The target is acylphosphatase from Nitrospirota.

Target sequence: MPQIESIHIYVSGKVQGVGYRDFTQRRAADLQLKGYARNLADGRVEIEVEGERAKIEELVQSLRQGPPRSKVTAVDISWGPSSNRFHAFSIRS

Starting nanobody, numbered sequentially along the chain: QVQLVETGGGLVQPGGSLKLSCAASGSISSVSSMGWYRQAPGKQRELVATMSRLGNIKSEDSVKGRFTISRDNAKNTVYLQMNSLKPEDTAVYYCNALVFSSSLKEYWGQGTQVTVSS

Predicted complex (target, then binder):
């Protein structure tokens, strides 16, 4: 049985205004992951995502690269218990 | 902790081939992806190729079709077969491993020089 895990992610660098949230949404959808991405006032992108552990790992690998106009300098993660509360991957403001 | 040991760099003529190897040791059961980055003089370190736990590959467009990443899970070793080498491939090549535990940790090898020159 696939186990659903949850991860909270903060991405630092040149990551706002470069299509990062759209990039994240597309990749998460391809991986069948649910959650959200949003811009923080301090310039970071916050992402919370639920799904299979190995697919979450794929997403994080993509997030470290980011879209072509981005410059990712850090990706910080924190695992947490899953509530299976997301029905899609959305962009939040 | 994970330790990464790289081999295979050197001097090669344009059009030549090299195979890089990187063996991981230590707490290897939590290693998720392994791969290669490179840094040319005066440039930032850039992705060359990585392979995830699921076998999914990401690679830089400029090396697609020329470089092939592979893993031997029994030896915890990642390889980079480099064909049709060009002077612009000259760089220090670093092995990289991502470890997913309670936090994300990234481990790097010491780097191996690849020089493509006639």
């Amino acid at each position: 049985m696939p186990q659903i895990e949850s991860i909270h992610i903060y991405v630092s660098g040149k990551v706002q205004g470069v299509g990062y949230r759209d990039f994240t949404q597309r990749r998460a959808a391809d991986l069948q992951l649910k959650g959200y991405a949003r811009n923080l006032a301090d310039g970071r992108v916050e992402i919370e995502v639920e799904g299979e552990r190995a697919k979450i790992e794929e997403l994080v690998q993509s997030l470290r690269q980011g879209p072509p106009r981005s410059k990712v300098t850090a990706v910080d993660i924190s695992w947490g218990p899953s509530s299976n509360r997301f029905h899609a991957f959305s962009i939040r403001s | 902790q994970v330790q990464l040991v790289e081999t295979g760099g050197g001097l090669v003529q344009p059009g030549g081939s090299l195979k890089l190897s990187c063996a991981a040791s230590g707490s290897i059961s939590s290693v998720s992806s392994m791969g290669w980055y490179r840094q040319a003089p005066g440039k930032q370190r850039e992705l060359v190729a990585t392979m995830s736990r699921l076998g999914n590959i990401k690679s830089e467009d400029s090396v697609k079709g020329r470089f092939t990443i592979s893993r031997d899970n029994a030896k915890n070793t990642v390889y980079l077969q480099m064909n049709s080498l060009k002077p612009e491939d000259t760089a220090v090549y670093y092995c990289n491993a991502l470890v997913f535990s309670s936090s994300l940790k990234e481990y790097w090898g010491q780097g191996t020089q690849v020089t493509v020159s006639s």

All the structures and binding outcomes that follow come from computation, and none has been measured.

Problem: Round 1 makes two swaps in the nanobody's CDR3 loop, Phe100Val + Ser101Gly. How does the result compare with the starting design?

Solution: It is predicted to bind far better and becomes the running best. Phe100 lies against target Glu57, Val60, Ile77 and Trp79, with a backbone hydrogen bond to target Arg53; valine keeps only Glu57 and Val60. Gly101 preserves serine's backbone bond to target Trp79, and binder Ser33 gains contact with target Gln61. A smaller, more flexible loop may settle more easily between the target's helix and strand, though neither swap can be credited alone.

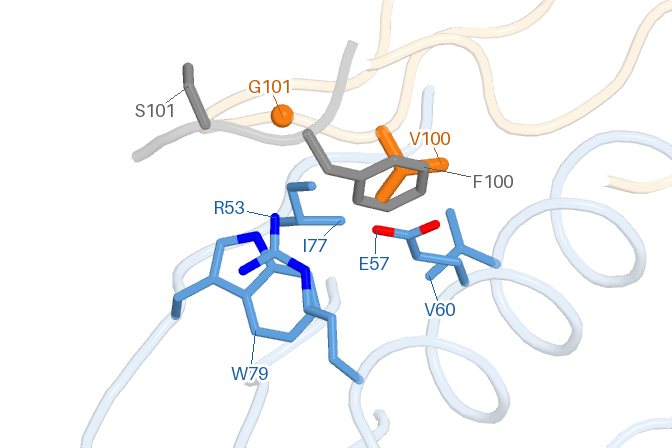
Phe100Val + Ser101Gly beside target Arg53, Glu57, Val60, Ile77 and Trp79, with old side chains gray, new ones orange and target residues blue. Only one of the repeated predictions is pictured each time, with dashes for its possible hydrogen bonds; a bond that most other predictions lack is treated as absent in the text.

Problem: What does Asn56Tyr, in CDR2, do to the running best?

Solution: The variant outperforms it in silico, and the swap is carried forward. Asparagine's hydrogen bond to target Glu58 gives way to contact between tyrosine and target Arg27, while binder Leu54 picks up target Lys55. Aromatic rings pair well with arginine's flat, charged end, which may repay the lost bond.

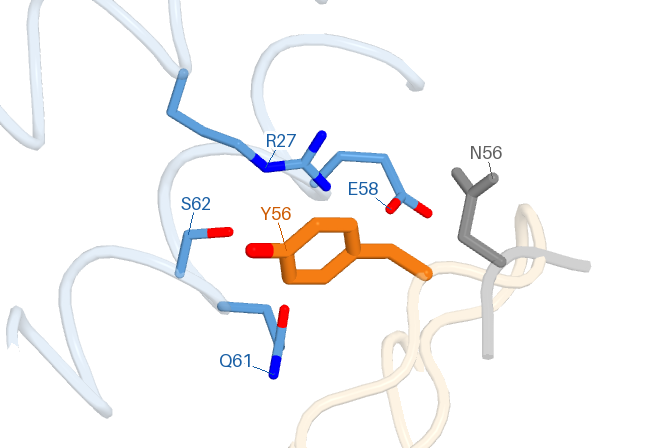
Asn56Tyr with target Arg27, Glu58, Gln61 and Ser62.

Problem: Round 3 brings Gly101Leu + Leu104Gly to CDR3. What follows from moving a leucine along the loop?

Solution: Predicted binding is far worse, and the pair is dropped. In the running best, Gly101 bonds through its backbone to target Trp79, and Leu104 rests against target Val60, Arg64 and Val75. The variant cannot be placed reliably on the target. Crowding at 101, loss of hydrophobic cover at 104, or both could be responsible.

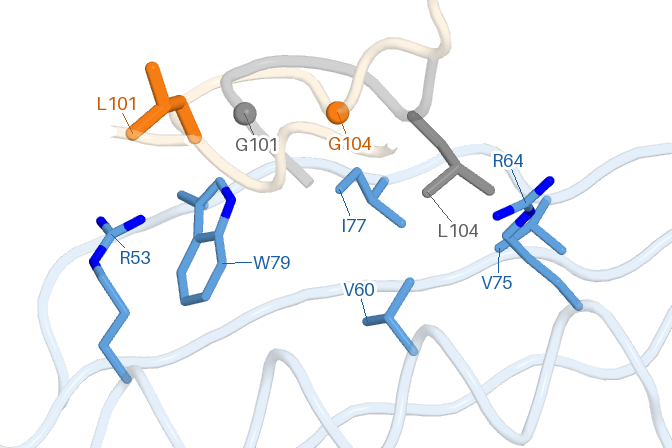
Gly101Leu + Leu104Gly near target Arg53, Val60, Arg64, Val75, Ile77 and Trp79.

Problem: How does the design fare with Leu98Phe, near the start of CDR3?

Solution: It underperforms in silico by a wide margin, so leucine stays. Leu98 fits against Gln61 and Arg64 on the target's helix, whereas phenylalanine yields no dependable binding arrangement. Both side chains are hydrophobic, which suggests that the trouble is the ring's size or shape.

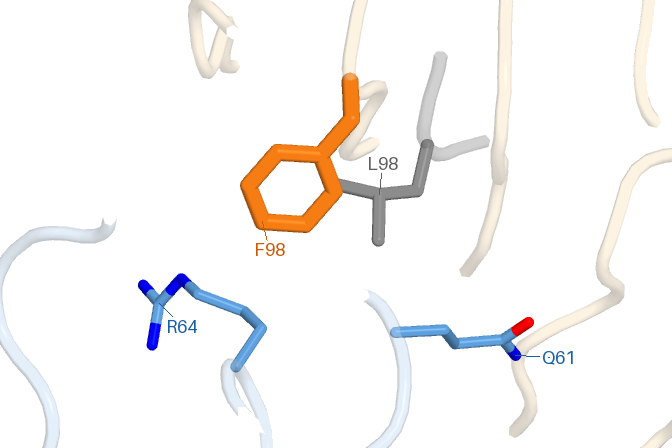
Leu98Phe beside target Gln61 and Arg64.

Problem: Glu106Asp shortens a CDR3 side chain and keeps its charge. Does that matter?

Solution: The variant is predicted to bind more weakly and is set aside. Either acid forms a salt bridge with target Arg64. With aspartate, binder Ser32 and Ser33 gain hydrogen bonds to target Glu57 and Gln61, but binder Tyr37 loses its bond to target Gln65 and Leu54 lets go of target Glu58. The shorter acid may keep its bridge only by pulling the nanobody out of position.

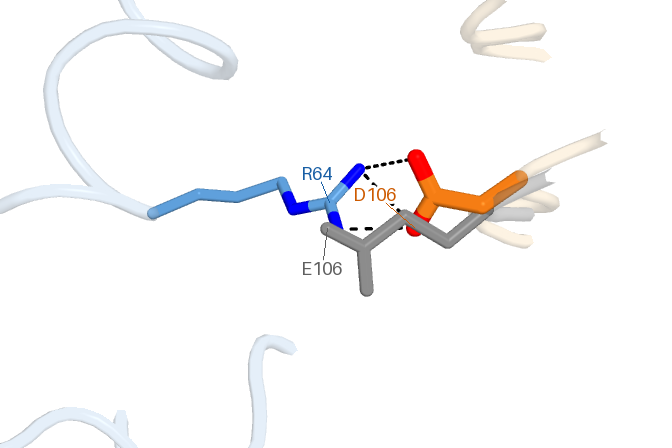
Glu106Asp with target Arg64.

Problem: Round 6 combines Lys58Thr in CDR2 with Gly101Asp in CDR3. What is the effect?

Solution: The design is predicted to bind much more weakly, and neither swap is kept. Lys58 reaches target Gln65 and hydrogen-bonds to the backbone of target Gly66; the shorter threonine finds no lasting partner. Asp101 retains the backbone bond to target Trp79. In CDR2, Leu54 trades target Lys55 for Ala54, and Tyr56 gains target Glu58. Lost reach at 58 is a plausible cost, but the new charge at 101 could contribute too.

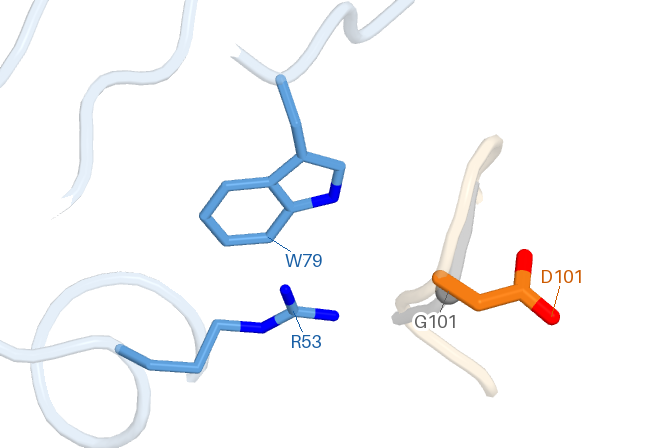
Gly101Asp near target Arg53 and Trp79.

Problem: What about Leu54Ile + Tyr56Trp, both in CDR2?

Solution: This pair underperforms the running best in silico and is discarded. Isoleucine keeps leucine's contact and backbone bond with target Glu58 but loses target Lys55. Tryptophan extends beyond tyrosine's partner, target Arg27, to target Asp30 and Leu31. The wider footprint brings no net gain, and the contacts do not reveal which swap is costly.

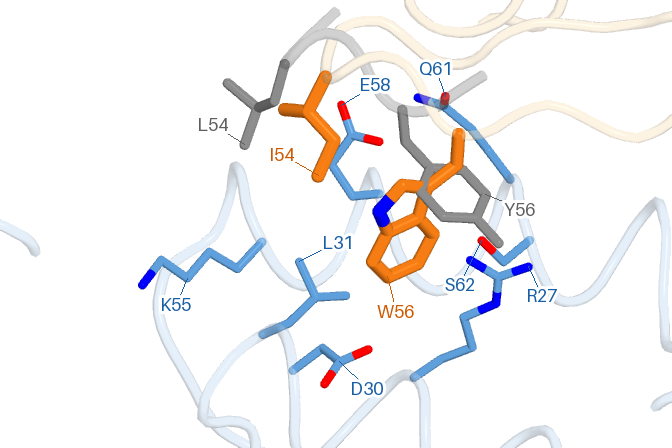
Leu54Ile + Tyr56Trp among target Arg27, Asp30, Leu31, Lys55, Glu58, Gln61 and Ser62.

Problem: Round 8 pairs Ser33Asn in CDR1 with Gly101Ile in CDR3. Where does that leave the design?

Solution: It is predicted to bind far worse, so the running best stands. Ser33 normally nestles against target Gln61, and Gly101 holds target Trp79 by its backbone, but the variant has no trustworthy placement. Both swaps enlarge small interface residues, so either might cause crowding.

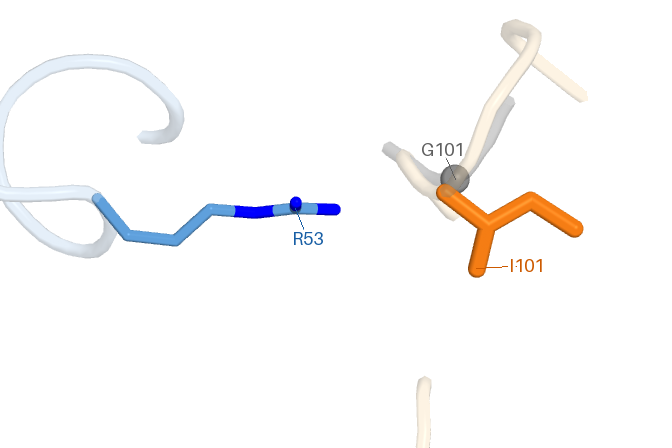
Gly101Ile near target Arg53.

Problem: What happens with Ser32Asp, alone in CDR1?

Solution: Predicted binding becomes much weaker, and serine is retained. Ser32 only grazes target Glu57 and Gln61, yet aspartate leaves the complex without a convincing arrangement. A negative charge so near target Glu57 probably meets repulsion.

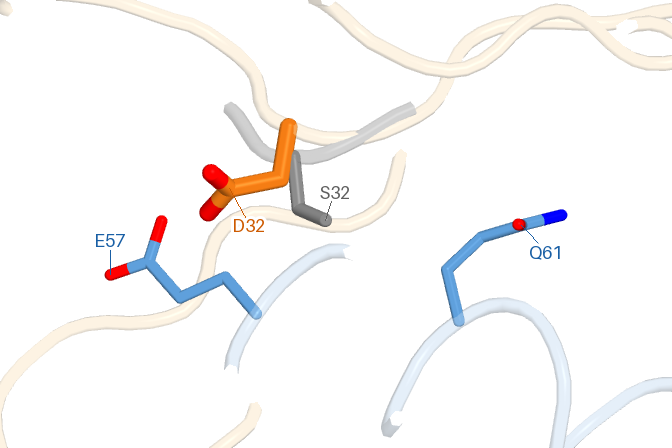
Ser32Asp, overlaid on the earlier design's pose, with target Glu57 and Gln61.

Problem: In round 10 the swap is Leu54Trp, in CDR2. How does it compare?

Solution: It heavily underperforms in silico and is not adopted. Leu54 lies along target Lys55 and Glu58, bonding to the latter through its backbone. With tryptophan, the nanobody's position becomes uncertain, perhaps because the large double ring cannot sit so close to the helix.

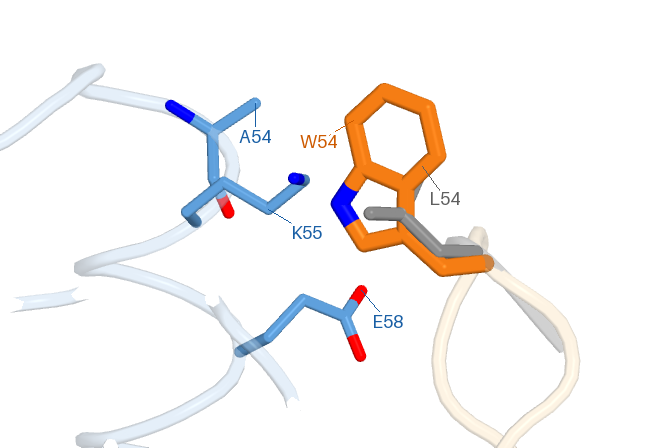
Leu54Trp, overlaid on the earlier design's pose, with target Ala54, Lys55 and Glu58.

Problem: What does Ser33His, in CDR1, bring?

Solution: The variant is predicted to bind worse, so Ser33 remains. Histidine keeps serine's contact with target Gln61, adds target Glu57 and Glu58, and hydrogen-bonds to the latter. Binder Val100 also gains a backbone bond to target Arg53. However, binder Leu54 loses its hold on target Lys55 and Glu58, so histidine appears to win its contacts at CDR2's expense.

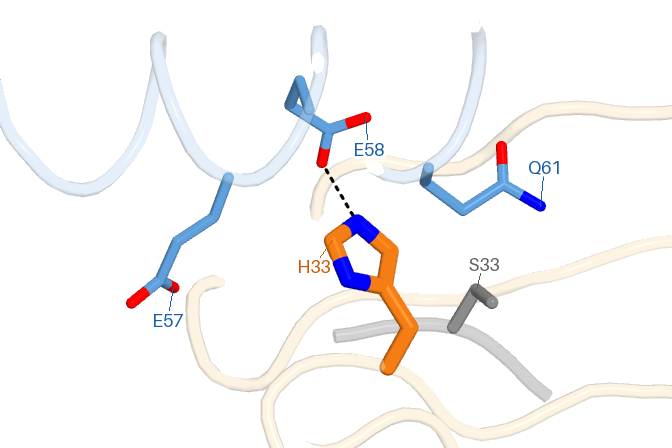
Ser33His with target Glu57, Glu58 and Gln61.

Problem: Round 12 joins Lys58Gln in CDR2 to Ser102Asn in CDR3. What is the result?

Solution: The design is predicted to bind more tightly and takes over as the running best. Gln58 stays against target Gln65 but gives up lysine's bond to the backbone of target Gly66. Asn102, like serine, only skims target Ile77 and Trp79, and binder Leu54 loses target Lys55. These contacts do not explain the gain, and neither swap is tested alone.

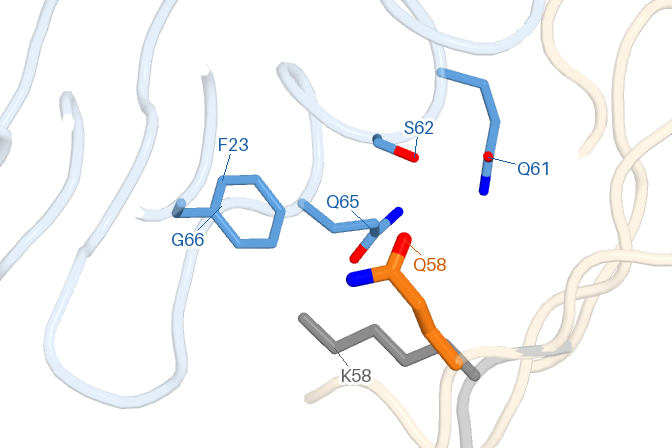
Lys58Gln with target Phe23, Gln61, Ser62, Gln65 and Gly66.

Problem: Does Ile28Val, in CDR1, make a difference?

Solution: Predicted binding is about the same, and the running best keeps isoleucine. Neither side chain touches the target consistently, so trimming a methyl group here probably leaves the interface undisturbed.

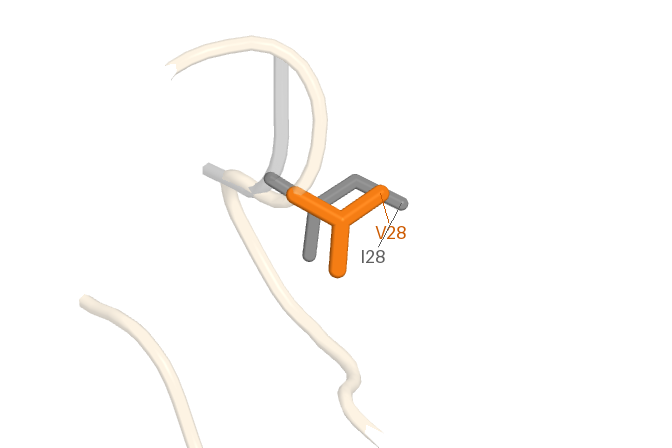
Ile28Val, with no target residue close enough to be drawn.

Problem: Round 14 tries Leu98Phe on the design that now carries Gln58 and Asn102. How does it do in this setting?

Solution: It is predicted to bind far more weakly and is dropped. The ring keeps target Arg64 but leaves Gln61 for the target's Val60 and Ile77. Binder Ser32 and Leu104 gain target Glu57 and Ile77, respectively. Meanwhile, binder Tyr37 and Gln58 lose target Gln65, and Leu54 loses its backbone bond to target Glu58. Making room for the ring seems to disturb contacts along the helix.

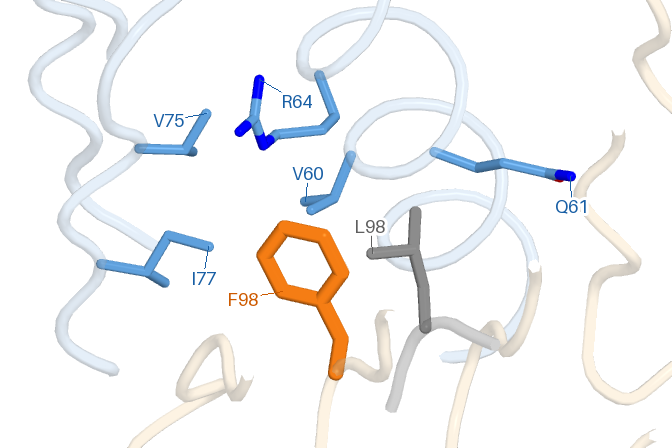
Leu98Phe among target Val60, Gln61, Arg64, Val75 and Ile77.

Problem: What if the swaps are Ser33Ala + Leu98Phe, in CDR1 and CDR3?

Solution: The pair underperforms badly in silico, and neither is kept. Ala33 still meets target Gln61, and Phe98 retains leucine's partners, target Gln61 and Arg64. Binder Ser32, Leu54 and Tyr56 gain target Glu57, Ala54 and Glu58, respectively, while binder Gln58 loses target Gln65. These changes hardly explain so large a drop, but the earlier rounds cast suspicion on phenylalanine.

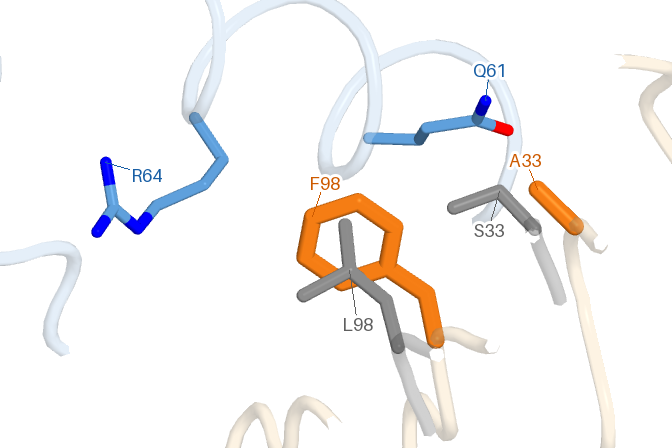
Ser33Ala + Leu98Phe with target Gln61 and Arg64.

Problem: And what does Ser33Ala do by itself?

Solution: It performs on a par with the running best in silico and is not carried forward. Alanine touches target Gln61 as serine does, while binder Ser32 gains a hydrogen bond to target Glu57 and Leu54 regains target Lys55. The hydroxyl at 33 looks dispensable, which points to Phe98 as the cause of the previous round's loss.

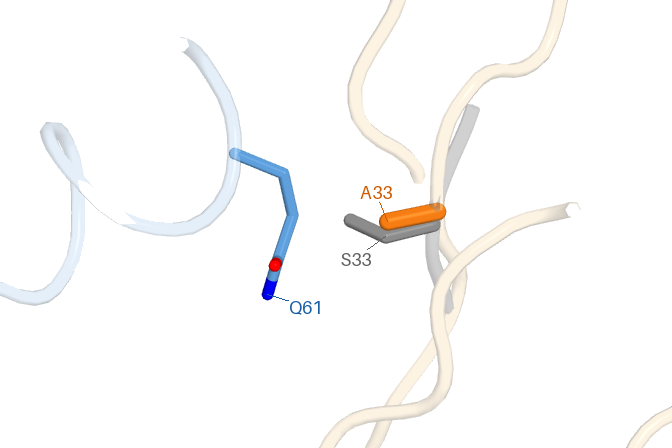
Ser33Ala beside target Gln61.

Problem: Round 17 makes Leu98Phe + Ser103Asp, both in CDR3. How does this combination fare?

Solution: Predicted binding is far worse, and the running best is unchanged. The nanobody shifts on the target, with Phe98 against target Val60, Arg64 and Ile77 and away from Gln61. Position 103 stays peripheral, brushing target Trp79 instead of Ile77. Binder Ser32 and Tyr56 gain bonds to target Glu57 and Gln61, but Tyr37 loses target Gln65 and Leu54 loses target Glu58. The pattern resembles round 14, so phenylalanine may suffice to explain it.

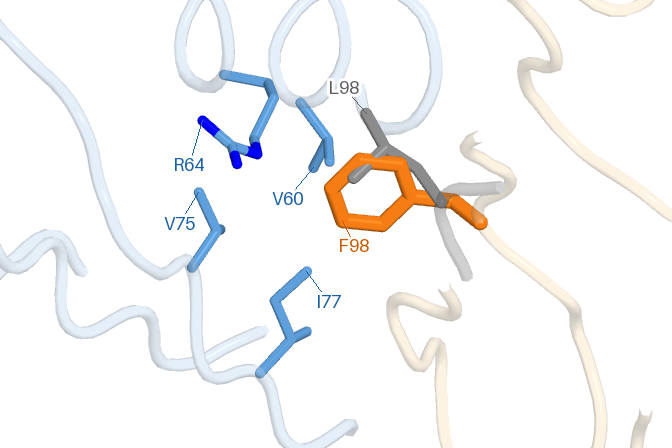
Leu98Phe, with the old binder overlaid on the new pose, near target Val60, Arg64, Val75 and Ile77.

Problem: What comes of Ser32Glu in CDR1?

Solution: The variant is predicted to bind much worse and is set aside. Serine lies at the fringe of target Glu57, and glutamate leaves no reliable arrangement of the complex. Two acids of different lengths now behave alike here, which supports charge repulsion as the cause.

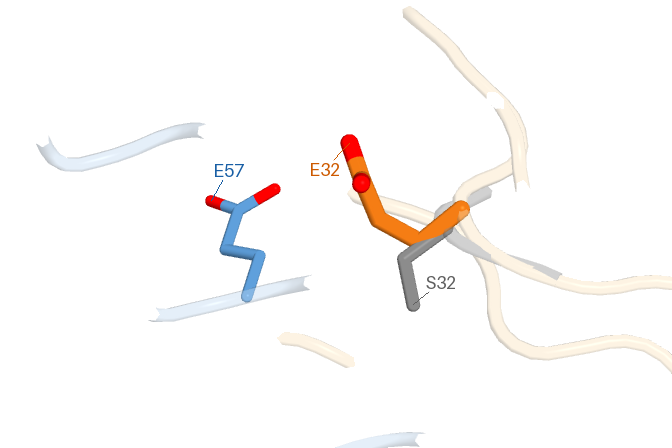
Ser32Glu, overlaid on the earlier design's pose, with target Glu57.

Problem: Round 19 makes the neighbouring CDR1 swaps Ser32Asn + Ser33Ala. What changes?

Solution: Predicted binding is essentially unchanged, so both serines stay. Asn32 turns serine's glancing contact with target Glu57 into a hydrogen bond, and Ala33 keeps target Gln61. Asparagine is about the size of aspartate, so its acceptance, at least beside Ala33, suggests that the acids suffer mainly from their charge.

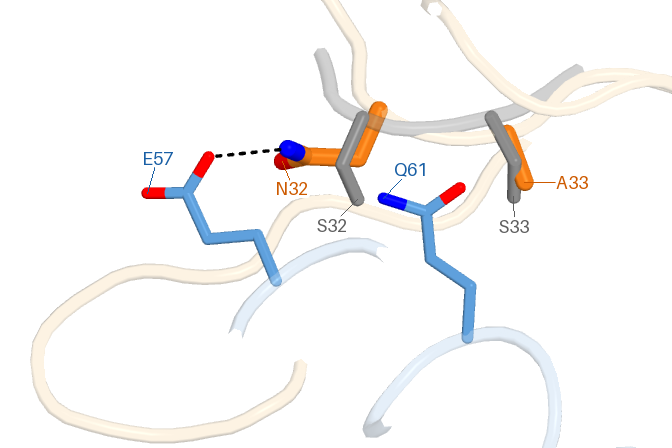
Ser32Asn + Ser33Ala with target Glu57 and Gln61.

The best design overall comes from round 12 and carries Asn56Tyr + Lys58Gln + Phe100Val + Ser101Gly + Ser102Asn. It is predicted to bind far better than the starting nanobody, with a confidently modelled interface.

Final sequence: QVQLVETGGGLVQPGGSLKLSCAASGSISSVSSMGWYRQAPGKQRELVATMSRLGYIQSEDSVKGRFTISRDNAKNTVYLQMNSLKPEDTAVYYCNALVVGNSLKEYWGQGTQVTVSS

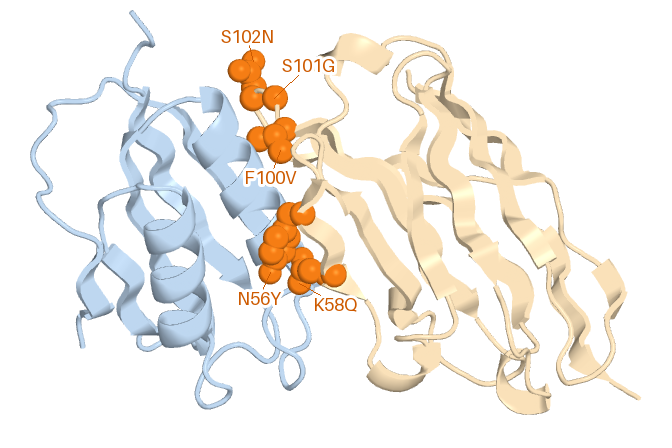
The whole final complex, with the target pale blue, the binder pale orange and side chains that differ from the start shown as orange spheres.

The predictions favor a binder that follows the target's helix from Glu57 to Gln65 and reaches the neighbouring strand. In CDR3, they favor moderate hydrophobic side chains: Leu98 against target Gln61 and Arg64, Val100 against target Glu57 and Val60, and Leu104 against target Arg64 and Val75. Gly101 supplies a backbone bond to target Trp79, and Glu106 suits the salt bridge to target Arg64 better than aspartate does.

In CDR2, they favor Leu54 against target Glu58, Tyr56 against target Arg27, and a long polar side chain at 58 beside target Gln65, with glutamine supported only together with Asn102. Binder Thr50, Ser52 and framework Tyr37 add hydrogen bonds to target Gln61, Glu58 and Gln65, respectively, and framework Leu47 also meets target Gln65. CDR1 does best with a neutral residue at 32 and a small one at 33.

The predictions argue against acids at binder position 32, histidine at 33, tryptophan at 54 and phenylalanine at 98. Replacing Gly101 with larger residues also looks risky, although those swaps always come with another. Extra contacts are not enough on this target, since several variants gain them, lose their hold elsewhere on the helix, and are predicted to bind worse.